Engineer: What are we looking at, and how does the starting design sit?

Analyst: The target is a thioredoxin family protein from Enterococcus, and the binder is a nanobody. Every structure and verdict here comes from computation; nobody has measured binding. Residues are numbered sequentially along each chain.

Target sequence: MLSEKTDLENTEAFNKESVKDLRKLSTKDINGKDFTSKDFEKYDLTMVNVFATWCTACVKEIPDLVEVQNEMKSKGVNIVGVVTDPVDDNGENKEAIEKSKLIHEKTKASYPFLMPDKTNFNGRLNGIQAMPETFFVDSNGETKVVLDKAIRICMECIGIG

Starting binder sequence: QVQLVESGGGLVQAGGSLRLSCAVSGRIRSFMDLGWFRQAPGKEREFVATIRWGSGGTLYADSVKGRFTISRDTAKNMVFLQMNSLKIEDTALYYCAVGVLFFGPGEPRPEDVDYWGQGTQVTVSS

Predicted structure:
């Protein structure tokens, strides 16, 4: 169930019991490589960074995310990007795909840029209010609304410079 | 870890302006969301405004849109809340907050906050 910034669909802040899980995710990255829910199983937590190629501020975050990936992967926290404009209402946008590949190369991203699948990640990508957006997915493919203690400890580590 | 210290609260007449500051210490990453929550007497803590540290993108609660402006100074590690056209209803303890989940479906909630400041009191008199 997609959640928008309206109180009509939610009597609590973000407690829509239709939590958008990704247990059956099957998508591809910008190079055509498969990414499925099994790829979440490799880590305790996956940070999903949602962006678009036209979002200059989003692209500027990527080098910082690469540093985070290098620091956290051994601690069971992975990062993936989701670049949204390669897939629109008319299908694949070849220009956006090529721009995504250039961004990936120039930022030296160590993690894949995934494309939306036909379900728009079980609706999780619908209703995005602003970019960039970040959410977390656990090893079971469930989106996390609240970070647990172990994940908060890892986030504190990356906040200590 | 991140530490947050608010300042700039005080007493102001309705219709007036006030600027809150939040000094952020520790390592701030581009994907962190900085913001303000407030708690009026007898009420729950509620979201006010947020800014994504790296992008500078902002999100506001409906009750403050057009009156409040959030900004940040990355060189000084500061977050600011400019509050204009203040109303008696804006009287509250204002908290600086940081997390990574403030941009998403629905308004940010207190449980989305990873670190809180101590709060600074804003009192709006008639």
């Amino acid at each position: 169930m997609l959640s928008e910034k309206t109180d009509l669909e939610n009597t609590e802040a973000f407690n829509k019991e239709s939590v958008k899980d990704l247990r059956k995710l099957s998508t591809k990255d910008i190079n055509g490589k498969d990414f499925t829910s099994k790829d979440f199983e490799k880590y305790d937590l996956t940070m999903v960074n949602v962006f678009a190629t036209w979002c200059t501020a989003c692209v500027k975050e990527i080098p910082d995310l690469v540093e985070v990936q290098n620091e956290m992967k051994s601690k069971g926290v992975n990062i993936v990007g989701v670049v949204t404009d390669p897939v629109d209402d008319n299908g694949e946008n070849k220009e956006a795909i090529e721009k995504s590949k250039l961004i990936h190369e120039k930022t030296k991203a160590s993690y894949p840029f995934l494309m939306p699948d036909k379900t728009n990640f079980n609706g999780r990508l619908n209703g995005i209010q602003a970019m960039p957006e970040t959410f977390f997915v656990d090893s079971n493919g469930e989106t996390k609304v609240v970070l647990d203690k172990a994940i908060r400890i890892c986030m504190e580590c990356i906040g200590i410079g | 870890q991140v530490q947050l210290v608010e300042s700039g609260g005080g007493l102001v007449q309705a219709g007036g302006s006030l600027r809150l500051s939040c000094a952020v210490s520790g390592r701030i990453r581009s994907f962190m969301d900085l913001g303000w929550f407030r708690q009026a007497p007898g009420k729950e803590r509620e979201f006010v405004a947020t800014i994504r540290w790296g992008s500078g993108g902002t999100l506001y609660a409906d009750s403050v849109k057009g009156r409040f402006t959030i900004s940040r100074d990355t060189a000084k590690n500061m977050v600011f809340l400019q509050m204009n056209s203040l109303k008696i209803e804006d009287t509250a303890l204002y908290y600086c907050a940081v997390g990574v989940l403030f941009f998403g479906p629905g308004e940010p909630r207190p449980e989305d906050v990873d670190y809180w400041g101590q709060g600074t009191q804003v009192t709006v008199s008639s």

Analyst: In the starting model, CDR1 faces an acidic patch. Binder Arg27 and Arg29 form salt bridges with target Glu67 and Glu71, and Arg29 also pairs with Asp64. Ser30 hydrogen-bonds to Asp64, while Phe31 sits among Met47, Leu65, Val68 and Ile158. In CDR2, Arg52 pairs with Glu61, hydrogen-bonds to Thr134 and rests on Pro132. In CDR3, Val100 and Leu101 cover Phe136.

Engineer: The first step is Gly57Leu/Val100Leu, in CDR2 and CDR3. How does it fare?

Analyst: It ranks better, so both changes enter the parent sequence. Gly57 has no steady contact, whereas Leu57 reaches target Ala130. Leu100 keeps Phe136 and adds Met155. The larger nonpolar side chains probably cover more of a greasy surface, though the step can't separate the two.

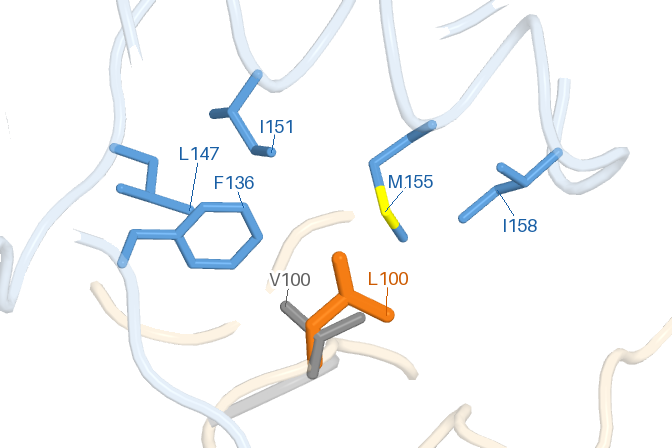
Close-up of Val100Leu near target Phe136, Leu147, Ile151, Met155 and Ile158, with the old side chain gray, the new one orange and the target blue. Each close-up shows one of several predicted models, with close polar atoms joined by dashes; only those that persist from model to model count as bonds in the text.

Engineer: Next, Leu100Ile/Leu101Met/Phe103Leu, all in CDR3?

Analyst: Predicted affinity decreases sharply, and the parent sequence stays. Yet Ile100 and Met101 still touch Phe136 and Leu147, and Ile100 keeps Met155. The one listed loss is Arg52's contact with Pro132. Those contacts don't account for so large a drop; altered side-chain shape may contribute.

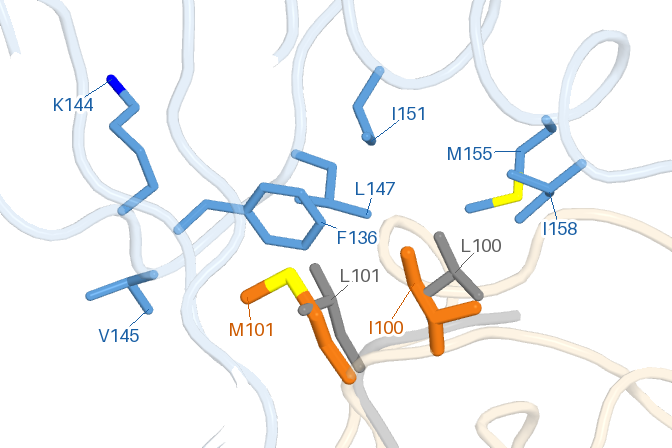
Close-up of Leu100Ile and Leu101Met near target Phe136, Lys144, Val145, Leu147, Ile151, Met155 and Ile158.

Engineer: And Phe102Leu/Pro105Gln, also in CDR3?

Analyst: This one ranks worse and isn't kept. The binder shifts in the model: residue 105 leaves target Arg124 for Asp148, and Arg52 loses both Pro132 and Thr134. Arg27 gains a salt bridge with Asp64, but that evidently doesn't compensate. Phe102 has no steady contact before or after, so its share is unclear.

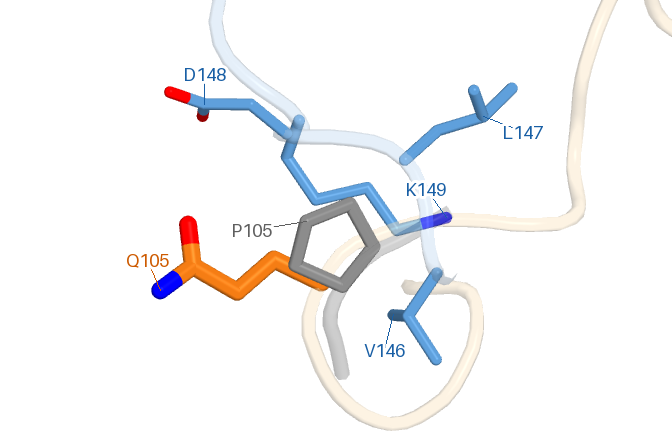
Close-up of Pro105Gln near target Val146, Leu147, Asp148 and Lys149, with the old binder laid onto the new pose.

Engineer: What about Gly26Ala/Arg52Asn/Asp112Leu/Asp114Glu, which spans all three loops?

Analyst: The modelled interface deteriorates badly, to the point that no reliable arrangement emerges. The parent sequence is unchanged. Arg52 had held Glu61, Pro132 and Thr134; neutral Asn cannot form the salt bridge, a likely part of the loss. Asp114 had rested on Met155, while Gly26 had no steady contact and Asp112 only grazed Val145.

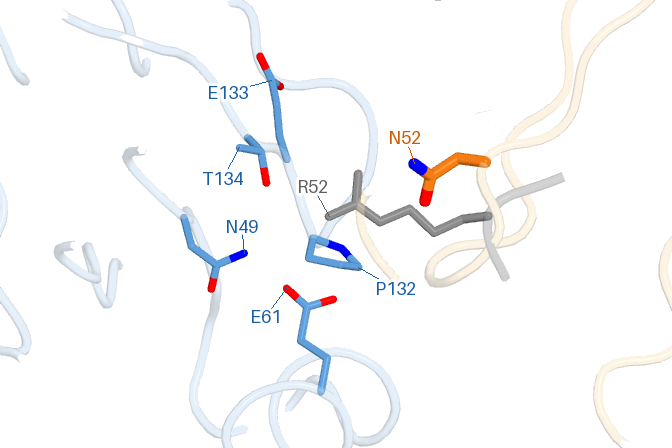
Close-up of Arg52Asn near target Asn49, Glu61, Pro132, Glu133 and Thr134.

Engineer: Then Arg29Ala/Ser55Tyr/Arg109Lys/Asp112Gly?

Analyst: There is a large predicted loss, and the changes are dropped. In the parent, Arg29 pairs with Glu67 and hydrogen-bonds to the backbone of Ile158; Ala can do neither through its side chain. That is the plainest candidate cause. Ser55 is a small residue against Pro132, but whether Tyr fits there can't be judged from an uncertain model.

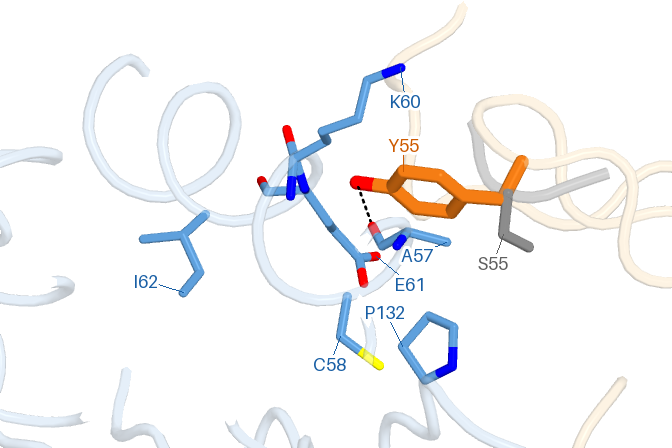
Close-up of Ser55Tyr near target Ala57, Cys58, Lys60, Glu61, Ile62 and Pro132.

Engineer: Leu57Gly/Leu100Val/Arg109Gly reverses the first step and adds a change at 109. What happens?

Analyst: Predicted binding is much reduced, so both leucines stay. The model no longer places the binder with confidence. Shrinking residues 57 and 100 removes nonpolar bulk that had met Ala130, Phe136 and Met155. But the starting design carries those same small residues and still docks, so Arg109Gly or the combination may matter too.

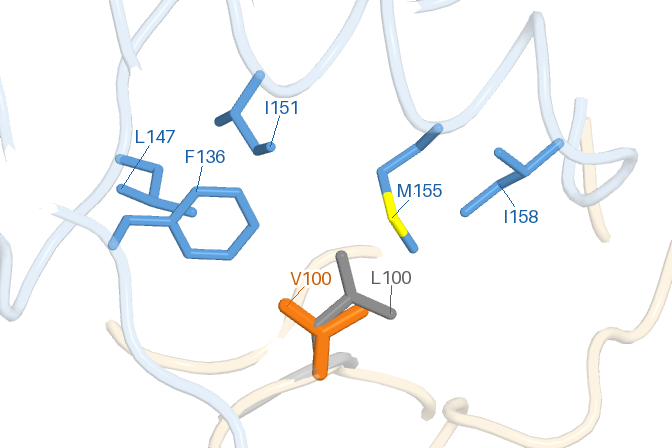
Close-up of Leu100Val near target Phe136, Leu147, Ile151, Met155 and Ile158, with the variant laid onto the earlier design's pose.

Engineer: Arg29Gly/Met32Asp/Leu101Asn/Phe103Ile touches CDR1 and CDR3. The verdict?

Analyst: It ranks far worse, and nothing carries forward. Arg29 gives up its charge, Met32 had covered Ile160, and Leu101 had covered Phe136 and Leu147. Putting Asp and Asn against nonpolar neighbors is probably costly. With four changes and no dependable pose, the blame can't be divided.

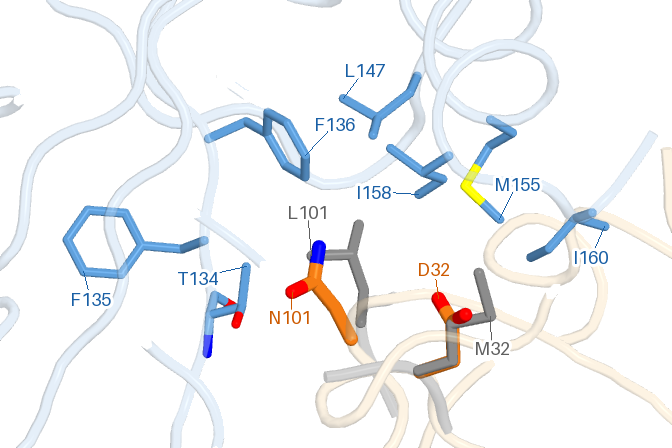
Close-up of Leu101Asn and Met32Asp near target Thr134, Phe135, Phe136, Leu147, Met155, Ile158 and Ile160, with the variant laid onto the earlier design's pose.

Engineer: How about Arg52Ser/Phe103Leu?

Analyst: Predicted affinity drops steeply; the parent sequence holds. Ser is short and uncharged, so it can't replace Arg52's salt bridge with Glu61, which likely hurts. Phe103 makes only slight contact with Pro132, Glu133 and Thr134, though its change could still contribute.

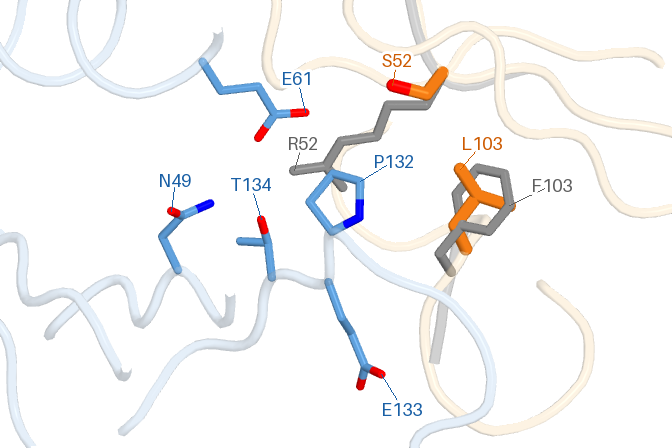
Close-up of Arg52Ser and Phe103Leu near target Asn49, Glu61, Pro132, Glu133 and Thr134, with the variant laid onto the earlier design's pose.

Engineer: And Ser30Ile/Leu101Ile, one change in CDR1 and one in CDR3?

Analyst: Another large predicted loss, so neither is kept. Ser30 had hydrogen-bonded to Asp64 through both its backbone and its side chain. Ile's side chain cannot make such a bond, a reasonable suspect. Leu101Ile stays nonpolar, and its separate effect is unknown.

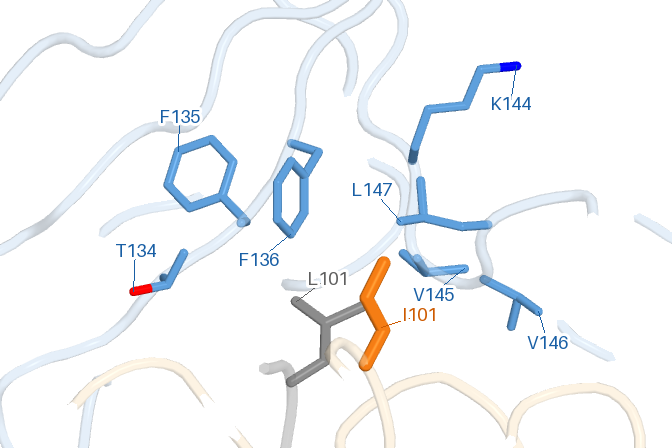
Close-up of Leu101Ile near target Thr134, Phe135, Phe136, Lys144, Val145, Val146 and Leu147.

Engineer: Gly99Asp/Gly104Ser alters two CDR3 glycines. What then?

Analyst: The modelled interface falls apart, and both glycines remain. Each had made only slight contact, Gly99 with Met155 and Gly104 with Glu133. Perhaps the loop tolerates added side chains poorly here, but the contacts alone don't settle it.

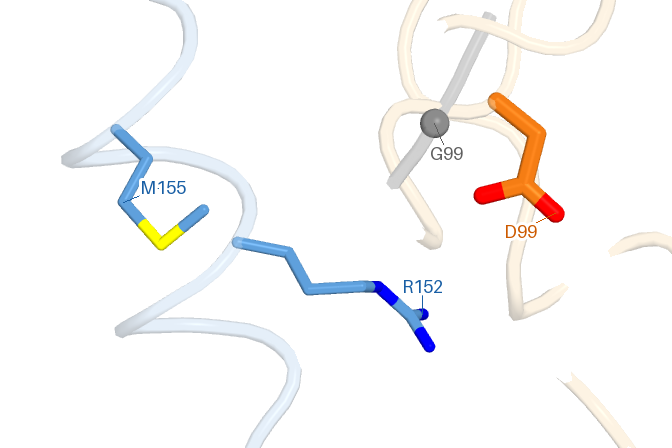
Close-up of Gly99Asp near target Arg152 and Met155.

Engineer: Leu57Asp/Phe103Asp/Arg109Glu adds acidic residues. How does it rank?

Analyst: Far worse, and the parent sequence stands. Leu57 had met Ala130, while Phe103 lay lightly near Glu133. Asp at 103 would bring negative charge near that acidic residue, a plausible penalty, but no trustworthy pose shows where it ends up.

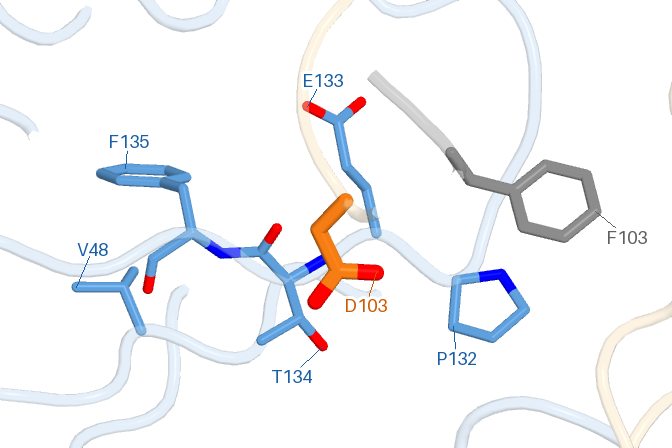
Close-up of Phe103Asp near target Val48, Pro132, Glu133, Thr134 and Phe135, with the variant laid onto the earlier design's pose.

Engineer: Now Arg27Glu/Leu57His/Pro105Leu/Asp114Tyr?

Analyst: It ranks far worse and is set aside. Glu27 puts like charge close to target Glu67, where Arg27 had formed a salt bridge; that reversal is the likeliest problem. Elsewhere contacts persist or grow: His57 hydrogen-bonds to the backbone of Met131, Leu105 stays on Arg124, and Tyr114 touches Ile151, Arg152 and Met155. Arg52 does lose Pro132.

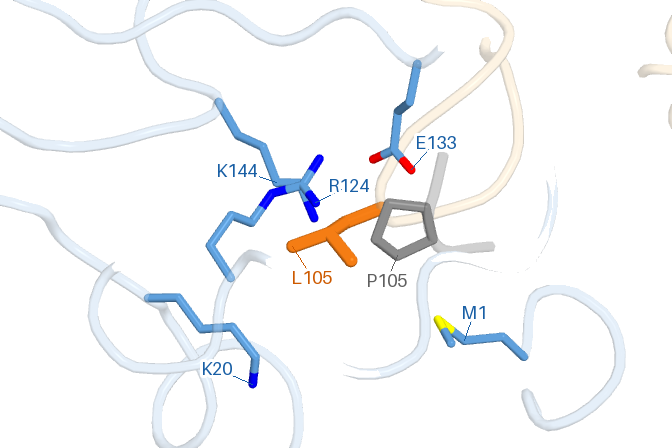
Close-up of Pro105Leu near target Met1, Lys20, Arg124, Glu133 and Lys144.

Engineer: Asp33Pro/Phe102Leu/Phe103Asn?

Analyst: Predicted binding is improved, and all three changes join the parent sequence. None creates a steady contact of its own: residue 103 still only skims Pro132, Glu133 and Thr134. The gains are in CDR1, where Arg27 adds a salt bridge with Asp64 and a backbone-to-backbone bond with Gly161, and Arg29 bonds similarly with Gly159. The changes may help indirectly, but which one does is unresolved.

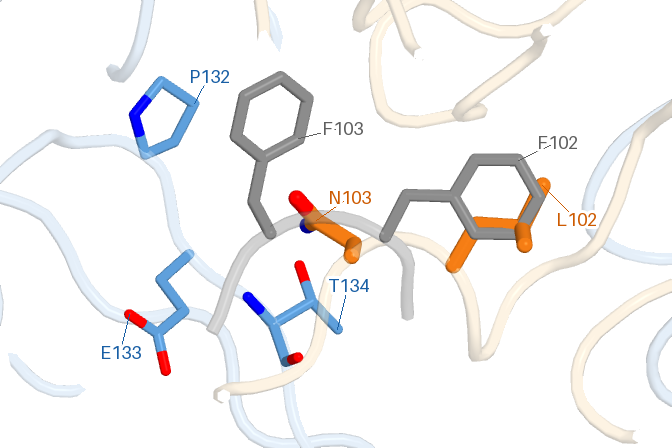
Close-up of Phe103Asn and Phe102Leu near target Pro132, Glu133 and Thr134.

Engineer: From there, Leu57Gln/Pro105Gln/Glu107Arg/Arg109Glu?

Analyst: This ranks better again, and all four are carried forward. Gln57 swaps Leu's contact with Ala130 for a hydrogen bond to the backbone of Pro132. Gln105 bonds to the backbone of Val145, taking over a bond Arg109 had made. The pose shifts, bringing Leu100 onto Met47 and Leu101 onto Met155. Polar side chains probably suit the exposed target backbone. Pro105Gln also appears in an earlier losing step, so its value seems to depend on context.

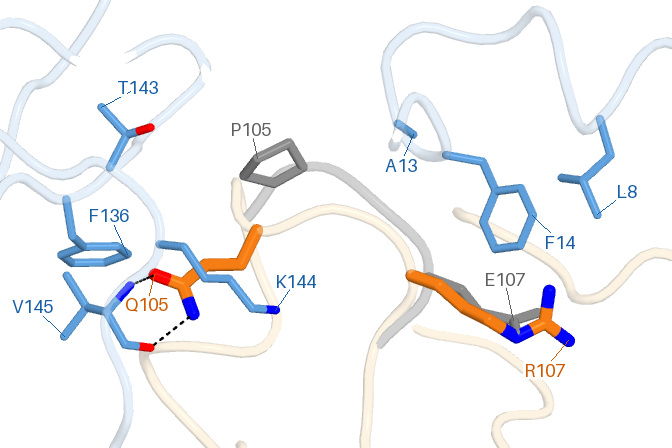
Close-up of Pro105Gln and Glu107Arg near target Leu8, Ala13, Phe14, Phe136, Thr143, Lys144 and Val145, with the old binder laid onto the new pose.

Engineer: On that parent, Arg29Leu/Arg52Lys/Gln105Asp/Arg107Glu?

Analyst: A severe predicted loss; none is retained. Arg29 now pairs with Glu67 and Glu71 and bonds to the backbone of Cys157 and Ile158. Leu cannot replace that charge, a likely contributor. Lys52 keeps a positive charge, yet that doesn't rescue the combination.

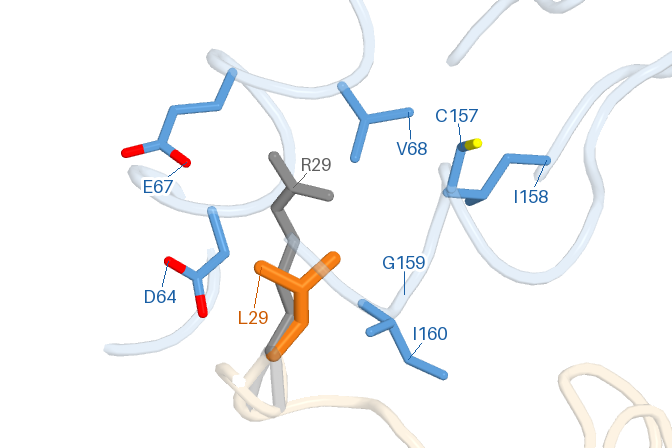
Close-up of Arg29Leu near target Asp64, Glu67, Val68, Cys157, Ile158, Gly159 and Ile160, with the variant laid onto the earlier design's pose.

Engineer: Arg52His/Gly106Val?

Analyst: Predicted affinity decreases greatly, and the parent sequence stays. His52 still hydrogen-bonds to Glu61 and touches Pro132, but the salt bridge and the Thr134 bond are gone. The pose moves, and Arg27 loses Gly161. His is probably a weaker partner for the acid than Arg, though Val106 may also play a part.

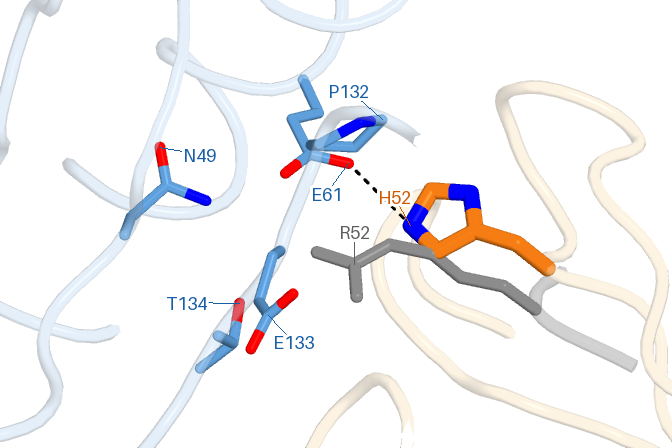
Close-up of Arg52His near target Asn49, Glu61, Pro132, Glu133 and Thr134.

Engineer: Phe31Ile/Gly106Tyr/Arg107Lys/Tyr115Arg?

Analyst: It ranks far worse, so all four are discarded. Ile31 keeps Met47, Leu65 and Ile158 but loses Asp64, Val68 and Gly159. Arg115 gives up Tyr115's hydrogen bond to Glu156. Losing the broad aromatic ring at 31 likely reduces coverage, though the whole pose shifts as well.

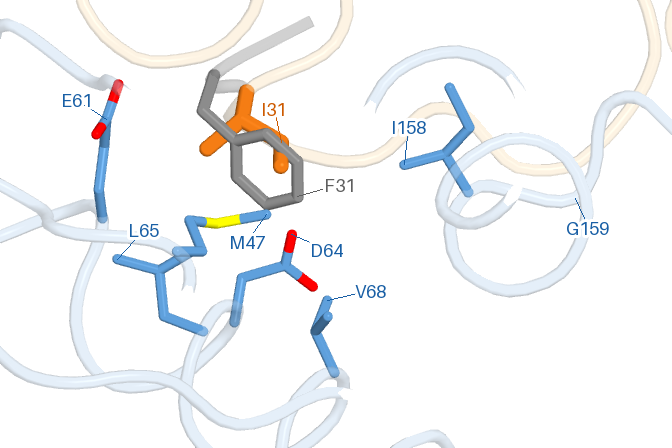
Close-up of Phe31Ile near target Met47, Glu61, Asp64, Leu65, Val68, Ile158 and Gly159.

Engineer: And Gly104Gln/Gln105Met/Arg107Val/Asp114Ile?

Analyst: Predicted binding is heavily reduced, and the parent sequence is kept. Met105 cannot make Gln105's side-chain bond to the Val145 backbone and moves to Arg124, while Gln104 lands on Ile128. The pose shifts, and Arg27 and Arg29 lose their backbone bonds with Gly161 and Gly159. Losing polar function at 105 is one plausible cause among several.

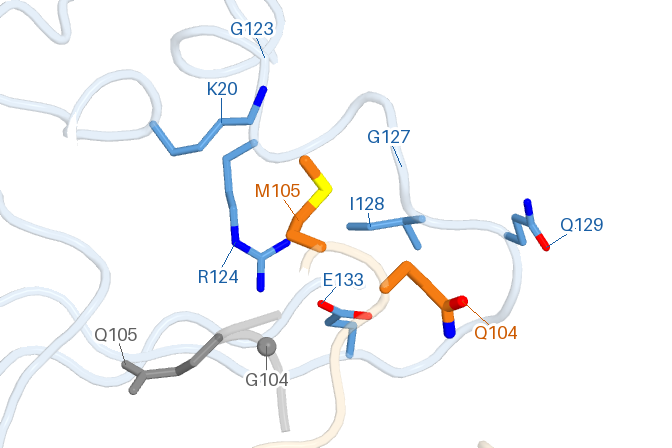
Close-up of Gln105Met and Gly104Gln near target Lys20, Gly123, Arg124, Gly127, Ile128, Gln129 and Glu133, with the old binder laid onto the new pose.

Engineer: So which sequence comes out on top?

Analyst: The one from the Leu57Gln/Pro105Gln/Glu107Arg/Arg109Glu step, which also carries Val100Leu, Asp33Pro, Phe102Leu and Phe103Asn. It ranks far better than the start, with a confidently predicted interface.

Best binder sequence: QVQLVESGGGLVQAGGSLRLSCAVSGRIRSFMPLGWFRQAPGKEREFVATIRWGSGQTLYADSVKGRFTISRDTAKNMVFLQMNSLKIEDTALYYCAVGLLLNGQGRPEPEDVDYWGQGTQVTVSS

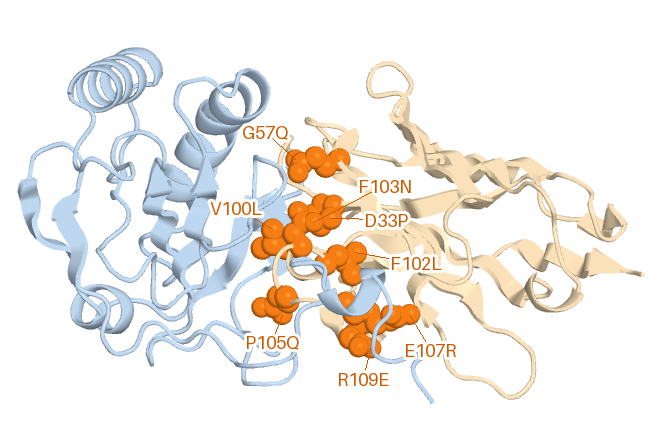
The whole final complex, with the target pale blue, the binder pale orange and the side chains that differ from the start shown as orange spheres.

Engineer: What does this target want from a binder?

Analyst: The predictions favor positive charge in CDR1 and CDR2: Arg27 and Arg29 facing Asp64, Glu67 and Glu71, and Arg52 facing Glu61. Every step that replaces one of them ranks far worse, though always alongside other changes. Ser30 suits Asp64, and Phe31 fills the nonpolar pocket beside it.

In CDR3, Leu100 and Leu101 suit the greasy surface of Phe136, Leu147 and Met155; the alternatives tried on this parent line all come in losing combinations. Gln57 and Gln105 offer polar side chains to the target's backbone, but Leu57 also works in an earlier parent, and Gln105 depends on its surroundings. Avoid adding acid opposite the acidic patch, and be wary of altering Gly99 or Gly104. Because every step combines changes, these are leanings to test one position at a time.